# An antibody Fv against a putative bacterial pterin-4-alpha-carbinolamine dehydratase

Target dehydratase: MSEEIISPSELEEELRKCPEWEIKGSKIIRELEFEEFMDAIDFVNLIAEAAEDASHHPDIDIRYNKVKLALTTHEIGGVTEADLEMAIRIDNICDE

Starting antibody: VH: QITLKESGPTLVKPTQTLTLTCTVSGFSLTRLYVHWIRQPPGKALEWLGVIRGMDTTKYNAAFMSRLTITKDNSKNQVVLTMNNMDPVDTATYYCARAGVPKRVFDYWGQGTLVTVSS VL: DIQMTQSPSSLSASVGDRVTITCKASQDISDKLAWYQQKPGKAPKLLIYDADKLQTGVPDRFSGSGYGTDFTFTISSLQPEDIATYFCQQYKNNPRTFGQGTKLEIK

Co-folded model of the target and the binder:
């Protein structure tokens, strides 16, 4: 198996590097709010580009000017190193 | 290194059209936003508008009947056009960049003073 | 539009003093408040964003706090190079709006 589920205690430690992400069950979640709908759409397009490059995609939920991102490895049923790598990529986009 | 620089006329007569160019370096206009902000002498800054990475715009309603912002990604230029200038439009005009989620103005141009008088 | 009201409009203090400036929004802006420094003849410089986050490269004597409508900016120990006008800016809603500024002088 090339990926393993990160244990809950290890995940809490790893998320100190990614404080905007919250553990929710078998996923990690980040929520963002924008001034207008088109800002949310522009952000989603930036995320989509990064997800395609990495071949690893978050769940993306758009409600008008709010975006909810969820990361998990669906075929394994938990958060893996691939999810954390994508979270760091997303955080870098957010901090630019 | 990230830079922005405003260029254009410093003196404009009433009723004329102002055209200012913001030339940027060190970031992509397809990913980050450029805003125009002005500061009348001795007064607070006023936000004029934004052009987004995908070329959509938003203008301050107080100015939107006279205001156009366009850009040329290949030239790294954002252009402000403001019609029907009046002496009350005398101000220092700035361009500034903002990230999409990190919405603050982290880099500004030096500004250019535009005086509107007969 | 959201109005931003700063206090005081001007302030005189000695090197080493603790300086406090306040900013009040006319409606809830959550933590979407930035503080800028503008020295005479220069462009504004971002110091604080999201009410309390220090921008990279900014000295840690600068800090901010607040949520909702009432915000505070603090210089813990005033330095000679801190002579400037300071202003807040909300970015919760368009149009973005700015406080009128606080002119800070040494002495």
């Amino acid at each position: 198996m090339s990926e393993e589920i990160i244990s809950p205690s290890e995940l809490e430690e790893e998320l100190r590097k990614c404080p905007e992400w919250e553990i929710k069950g078998s996923k990690i979640i980040r929520e963002l709010e924008f001034e207008e709908f088109m800002d949310a759409i522009d952000f989603v397009n930036l995320i989509a580009e990064a997800a395609e490059d990495a071949s690893h995609h978050p769940d993306i939920d758009i409600r008008y000017n709010k975006v909810k991102l969820a990361l998990t490895t669906h075929e394994i049923g938990g958060v893996t190193e691939a999810d954390l790598e994508m979270a760091i990529r997303i955080d870098n986009i957010c901090d630019e | 290194q990230i830079t922005l620089k405003e260029s254009g006329p410093t003196l404009v007569k009433p009723t004329q059209t102002l055209t200012l160019t913001c030339t940027v370096s060190g970031f992509s206009l397809t990913r980050l936003y450029v805003h125009w902000i002005r500061q009348p002498p001795g007064k607070a800054l006023e936000w004029l508008g934004v052009i987004r990475g995908m070329d959509t715009t938003k203008y301050n309603a107080a100015f939107m009947s006279r205001l156009t912002i366009t850009k040329d990604n290949s030239k790294n230029q954002v252009v402000l056009t403001m019609n029907n200038m009046d002496p009350v439009d005398t101000a220092t005009y700035y361009c500034a960049r903002a990230g999409v989620p990190k919405r603050v103005f982290d880099y500004w141009g030096q500004g250019t003073l535009v005086t509107v008088s007969s | 539009d959201i109005q931003m009201t700063q206090s005081p409009s001007s302030l005189s203090a000695s090197v080493g003093d603790r300086v406090t400036i306040t900013c009040k929004a006319s409606q809830d802006i959550s933590d979407k408040l930035a503080w800028y420094q503008q020295k005479p003849g220069k462009a504004p410089k971002l110091l604080i964003y999201d009410a309390d986050k220090l921008q990279t490269g900014v000295p840690d004597r600068f800090s901010g706090s607040g949520y909702g409508t009432d915000f505070t900016f603090t210089i813990s120990s005033l330095q000679p190079e801190d002579i400037a006008t300071y202003f807040c800016q909300q970015y919760k809603n368009n149009p973005r709006t700015f406080g009128q500024g606080t002119k800070l002088e040494i002495k």

The target site is largely acidic. Glu35 and Glu36 lie in a loop, Met38, Asp39, Asp42 and Leu46 follow on a helix, and Glu96 ends the chain. Leu32, Phe34, Phe43 and Cys94 form a hydrophobic patch.

Every structure and binding effect here is computed, not measured. Numbering is sequential along each chain, and residues not marked heavy-chain or light-chain belong to the target.

## The CDR3 loops

Problem: Heavy-chain Gly99, in CDR-H3, grazes Glu96. Is heavy-chain Gly99Tyr expected to keep, gain or lose binding?

Solution: It is expected to lose heavily. No reliable pose emerges, perhaps because the ring does not fit.

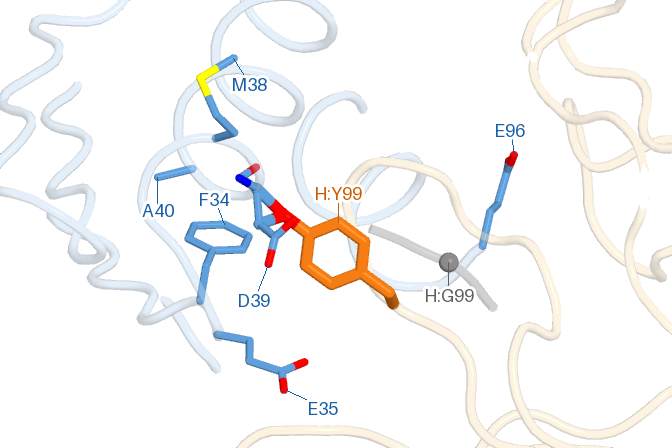
Heavy-chain Gly99Tyr near Phe34, Asp39 and Glu96, with the old residue gray, the new one orange and the target's blue. In every panel, a dashed line is a polar contact in that particular model; the text counts only contacts that most of the models share.

Problem: Light-chain Arg96, in CDR-L3, forms a salt bridge with Glu35. Does light-chain Arg96Ser improve binding?

Solution: No, a large regression is predicted. The pose becomes uncertain, plausibly because short, neutral serine cannot replace the charge pair.

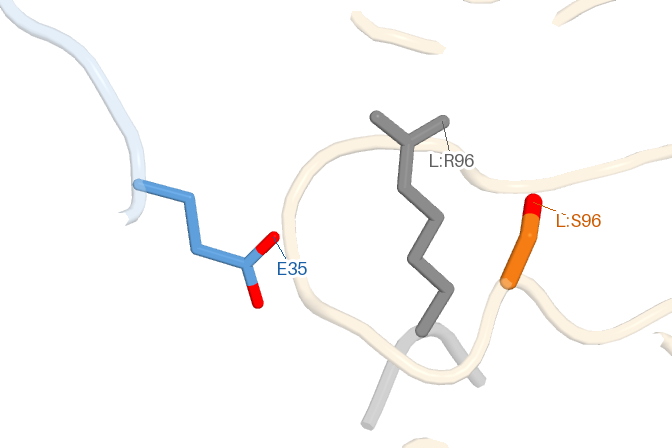
Light-chain Arg96Ser beside Glu35.

Problem: Heavy-chain Arg103, in CDR-H3, rests against Phe34 and Glu35. Is heavy-chain Arg103Ser likely to be harmful?

Solution: No, it is predicted to help, and this candidate becomes the working design. Serine hydrogen-bonds to Glu35, and heavy-chain Arg31 gains a salt bridge to Glu96, though heavy-chain Val100 leaves Leu46. A compact donor may fit better than an arginine that formed no salt bridge.

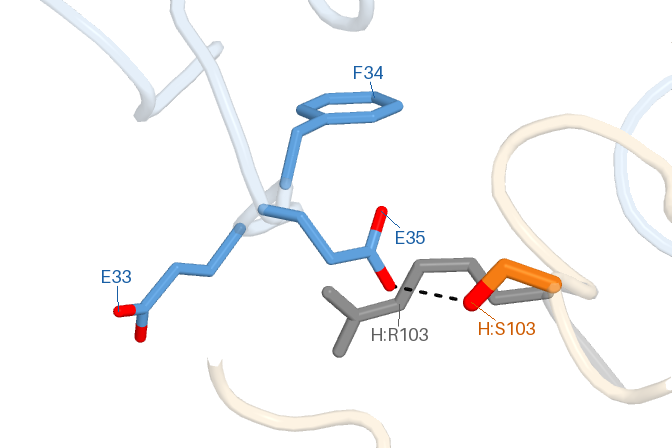
Heavy-chain Arg103Ser with Glu33, Phe34 and Glu35.

Problem: Heavy-chain Gly99 still only brushes Glu96. Would heavy-chain Gly99Asn outcompete the working design?

Solution: No, it is predicted to lose, although asparagine meets Glu96 and hydrogen-bonds to the backbone of Cys94 and Glu96. The loop may need glycine's conformational freedom more than these bonds.

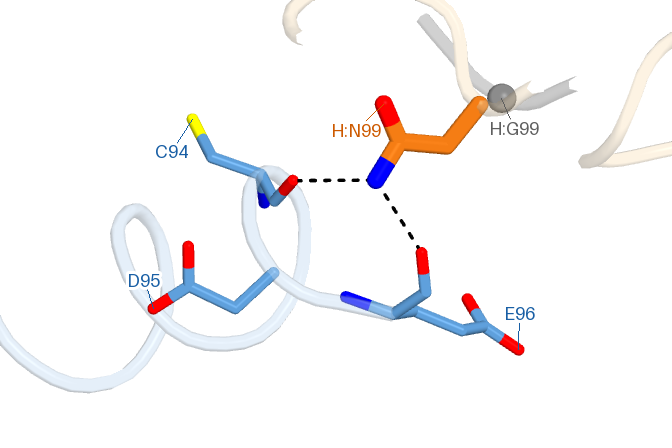
Heavy-chain Gly99Asn with Cys94, Asp95 and Glu96.

## CDR-H2 and neighbouring CDR-L3

Problem: Heavy-chain Met54, in CDR-H2, lies against Asp42 and Asn45. Should heavy-chain Met54Glu keep, gain or lose binding?

Solution: A large loss is expected, with no dependable pose. The added negative charge probably repels Asp42.

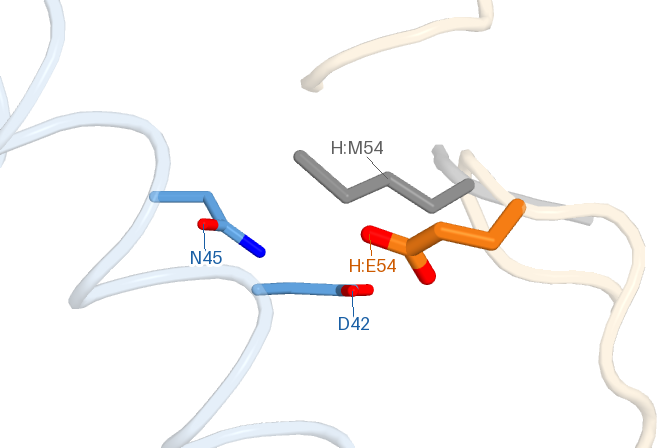
Heavy-chain Met54Glu laid onto the earlier design's pose, near Asp42 and Asn45.

Problem: Heavy-chain Arg52, in CDR-H2, touches Met38 and pairs with Asp39. Is heavy-chain Arg52Lys an improvement?

Solution: No; predicted binding is about the same, and the mutation is not kept. Lysine forms salt bridges with Glu36 and Asp39, but heavy-chain Met54 and heavy-chain Lys58 lose packing, which may cancel the gain.

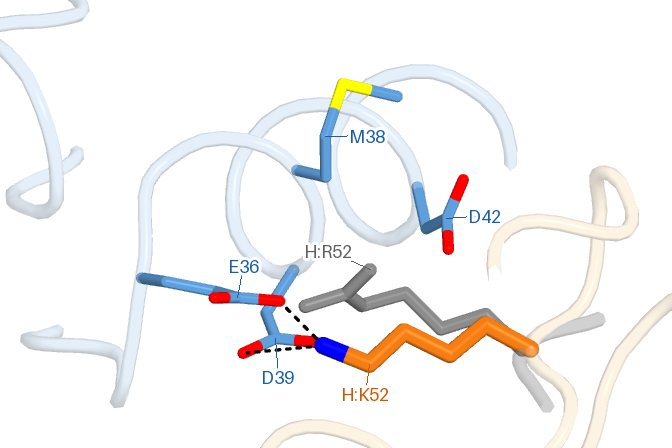
Heavy-chain Arg52Lys with Glu36, Met38 and Asp39.

Problem: Light-chain Asn94, in CDR-L3, hydrogen-bonds to Glu36. Is light-chain Asn94Leu likely to hurt?

Solution: No, it is predicted to be neutral, and asparagine stays. Leucine lies against Glu35 and Glu36, perhaps making up for the hydrogen bonds lost here and at heavy-chain Ser103.

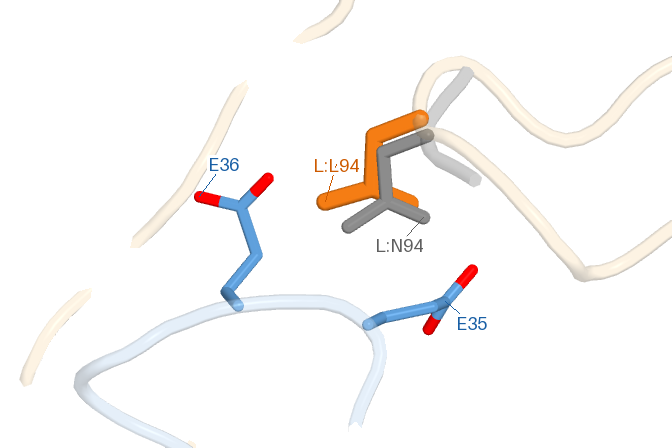
Light-chain Asn94Leu beside Glu35 and Glu36.

Problem: Heavy-chain Thr56, in CDR-H2, just reaches Met38. Would heavy-chain Thr56Val beat the working design?

Solution: No, it is predicted to fall far behind. Valine settles against Met38 and CDR-H3 gains contacts, but heavy-chain Tyr33 loses its hydrogen bond to Asp39, and heavy-chain Met54 leaves Asp42 and Asn45. Those losses may outweigh the gains.

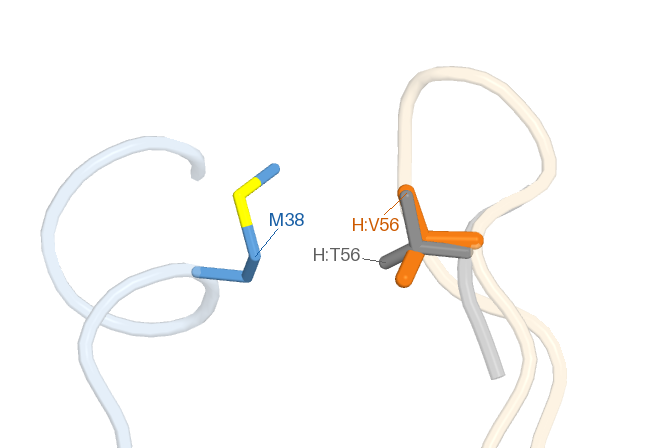
Heavy-chain Thr56Val beside Met38.

## Around target Phe34, Glu35 and Glu96

Problem: Heavy-chain Val100, in CDR-H3, contacts Phe34 and Asp39. Will heavy-chain Val100Gly keep, gain or lose binding?

Solution: A steep loss is predicted, and the antibody cannot be placed reliably. Removing the side chain probably leaves a gap and loosens the loop.

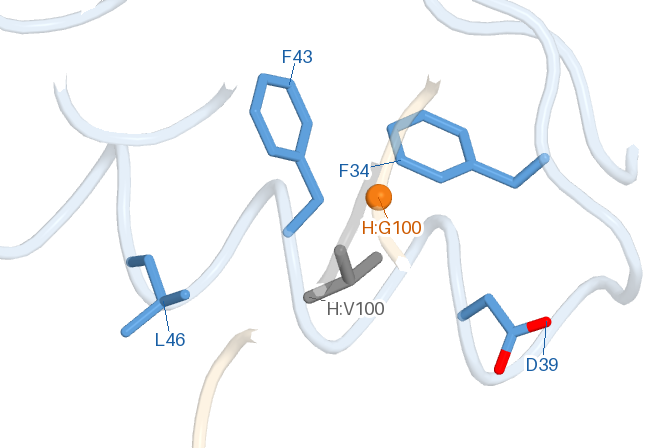
Heavy-chain Val100Gly with Phe34, Asp39, Phe43 and Leu46.

Problem: Light-chain Arg96 balances the charge of Glu35. Does light-chain Arg96Tyr represent an improvement?

Solution: No, modelled binding is far worse. Tyrosine hydrogen-bonds to Glu35 and heavy-chain Lys58 gains salt bridges, but other heavy-chain contacts with Met38, Asp39 and Leu46 disappear. A neutral donor seems a poor substitute for the charge.

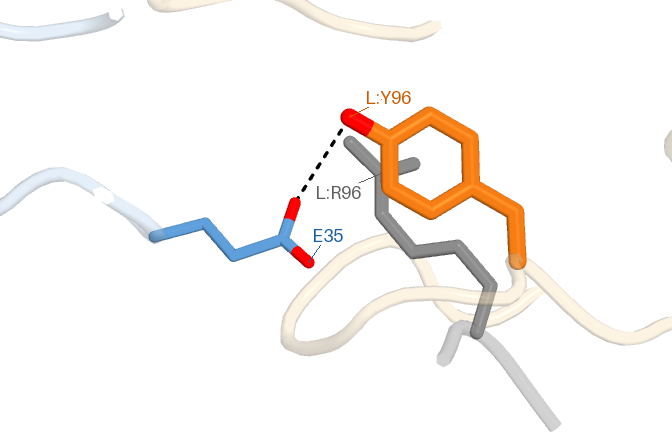
Light-chain Arg96Tyr beside Glu35.

Problem: Heavy-chain Val100 sits against Phe34 and Asp39. Is heavy-chain Val100Arg likely to be harmful?

Solution: Yes, severe harm is predicted. Arginine keeps only the Phe34 contact, and heavy-chain Pro101 parts from Phe43. A long, charged side chain probably disturbs this hydrophobic patch.

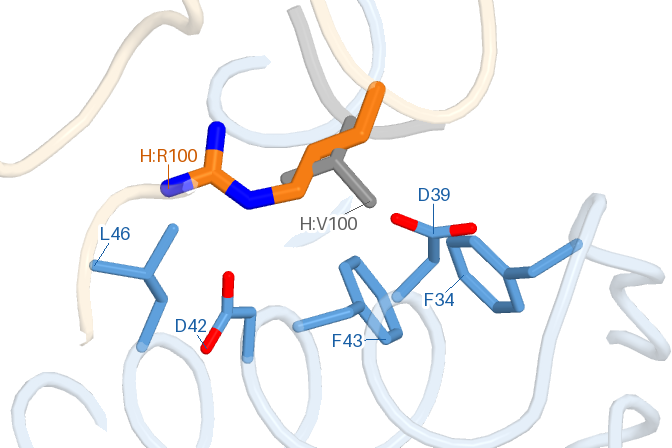
Heavy-chain Val100Arg with Phe34, Asp39 and Phe43.

Problem: Heavy-chain Gly99 skims Glu96. Would heavy-chain Gly99His outcompete the working design?

Solution: No, it is expected to lose badly. No trustworthy pose is found, again suggesting little tolerance for a side chain here.

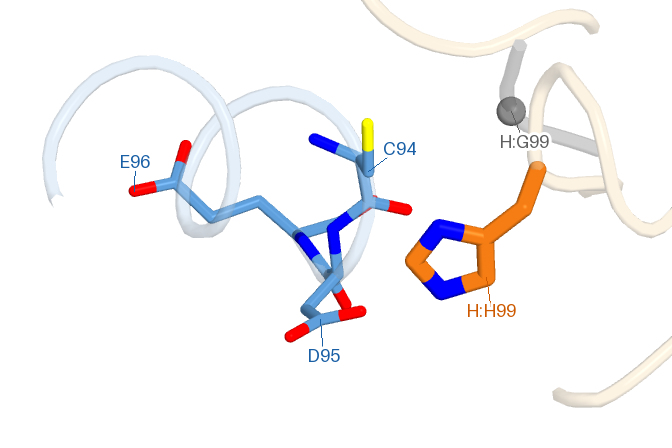
Heavy-chain Gly99His with Cys94, Asp95 and Glu96.

Problem: Light-chain Arg96Asn replaces the arginine paired with Glu35. Is binding expected to hold, rise or fall?

Solution: It is expected to fall sharply. Asparagine scarcely reaches Glu35, and heavy-chain contacts with target Leu32, Asp39 and Leu46 are lost. The salt bridge may help position the whole antibody.

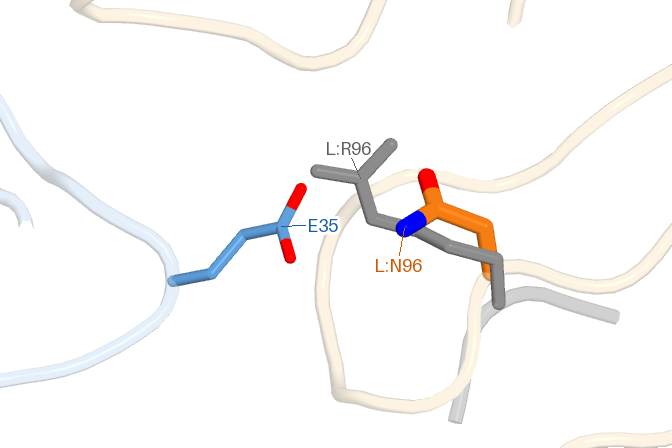
Light-chain Arg96Asn beside Glu35.

## The heavy-chain face, CDR-H2 and CDR-H3

Problem: Heavy-chain Thr56 makes glancing contact with Met38. Does heavy-chain Thr56Tyr improve binding?

Solution: No, a regression is predicted. The ring meets Met38, but heavy-chain Arg52 loses that contact, and heavy-chain Tyr33 loses its hydrogen bonds to Asp39 and Asp42. The added bulk may displace these neighbours.

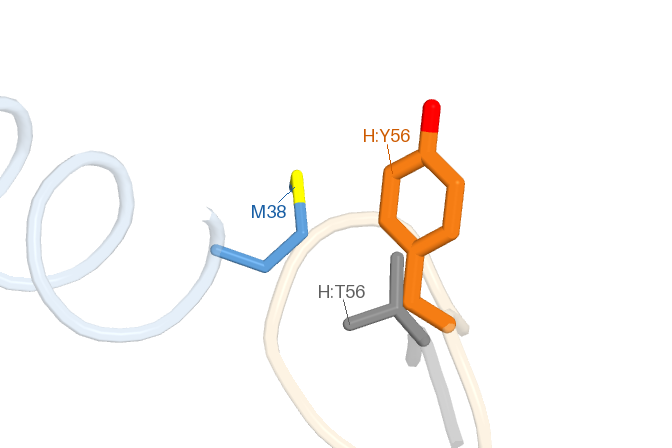
Heavy-chain Thr56Tyr beside Met38.

Problem: Heavy-chain Gly53, in CDR-H2, grazes Asp42. Is heavy-chain Gly53Leu likely to do harm?

Solution: No, a benefit is predicted, and the mutation joins the working design. Leucine covers Asp42 and Leu46 and makes a backbone hydrogen bond to Asp42, while heavy-chain Met54 releases Asp42 and Asn45. It probably fills available space along the helix.

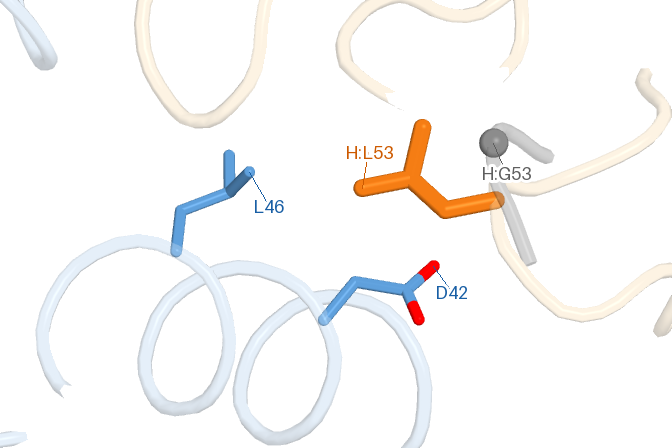
Heavy-chain Gly53Leu with Asp42 and Leu46.

Problem: Heavy-chain Pro101, in CDR-H3, nestles among target Leu32, Phe34, Phe43 and Cys94. Would heavy-chain Pro101Tyr outcompete the working design?

Solution: Yes, it is predicted to, and it is carried forward. Tyrosine keeps these contacts except Phe43, while heavy-chain Val100 trades Phe34 for Asp42 and Leu46. The broad ring may cover the patch better.

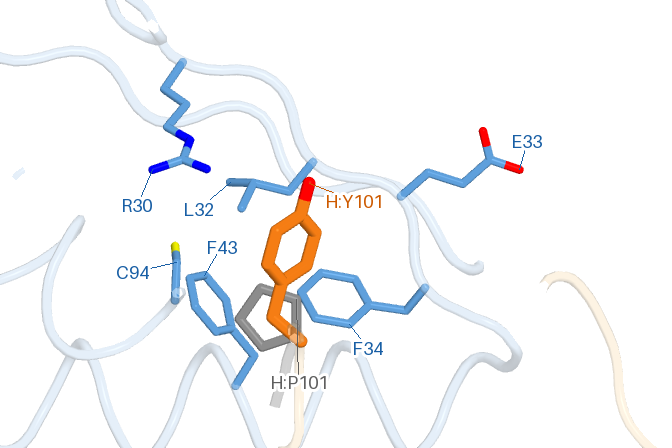
Heavy-chain Pro101Tyr with target Leu32, Phe34, Phe43 and Cys94.

Problem: Heavy-chain Lys58, in CDR-H2, lies along Glu36 and forms a salt bridge with it. Should heavy-chain Lys58Ala keep, gain or lose binding?

Solution: It is expected to keep it, and the working design stands. Alanine hardly reaches Glu36, whose other partners may make this bridge dispensable.

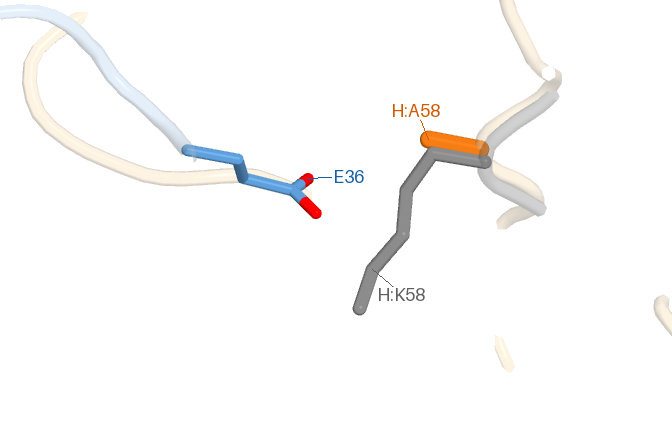
Heavy-chain Lys58Ala beside Glu36.

Problem: Heavy-chain Thr56 now rests against Met38. Is heavy-chain Thr56Val an improvement in this setting?

Solution: No; predicted binding is neither better nor worse, so threonine stays. Valine holds the same contact. Its earlier penalty is gone, possibly because heavy-chain Gly53Leu/Pro101Tyr steadies the interface.

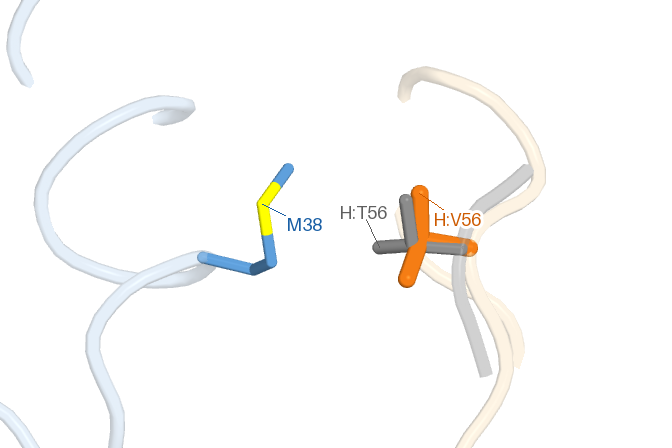
Heavy-chain Thr56Val with Met38.

## The whole interface

The best design carries heavy-chain Gly53Leu/Pro101Tyr/Arg103Ser. It is predicted to bind far better than the starting antibody, with a confidently modelled interface.

Final antibody: VH: QITLKESGPTLVKPTQTLTLTCTVSGFSLTRLYVHWIRQPPGKALEWLGVIRLMDTTKYNAAFMSRLTITKDNSKNQVVLTMNNMDPVDTATYYCARAGVYKSVFDYWGQGTLVTVSS VL: DIQMTQSPSSLSASVGDRVTITCKASQDISDKLAWYQQKPGKAPKLLIYDADKLQTGVPDRFSGSGYGTDFTFTISSLQPEDIATYFCQQYKNNPRTFGQGTKLEIK

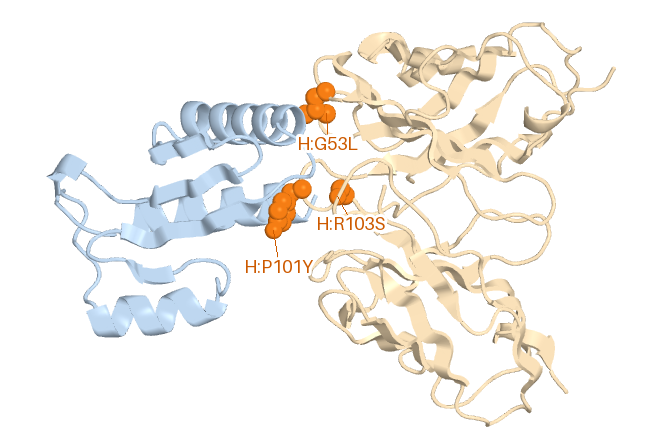
The final complex, with the target pale blue, the antibody pale orange and the changed side chains as orange spheres.

Across the acidic surface, the predictions favor well-placed charges and hydrogen bonds. Glu35 is best served by light-chain Arg96, for which serine, tyrosine and asparagine are all poor substitutes, and by small, polar heavy-chain Ser103. Either arginine or lysine at heavy-chain position 52 can pair with Asp39, whereas heavy-chain Lys58 appears optional.

For packing, they favor aliphatic heavy-chain Leu53 and heavy-chain Val100 against the helix, and aromatic heavy-chain Tyr101 on the hydrophobic patch.

They disfavor replacing heavy-chain Gly99, an acid at heavy-chain position 54, tyrosine at heavy-chain position 56, and glycine or arginine at heavy-chain position 100. The hydrogen bond from heavy-chain Tyr33 to Asp39 also looks worth protecting, since candidates that lose it are predicted to bind worse even when they gain contacts elsewhere.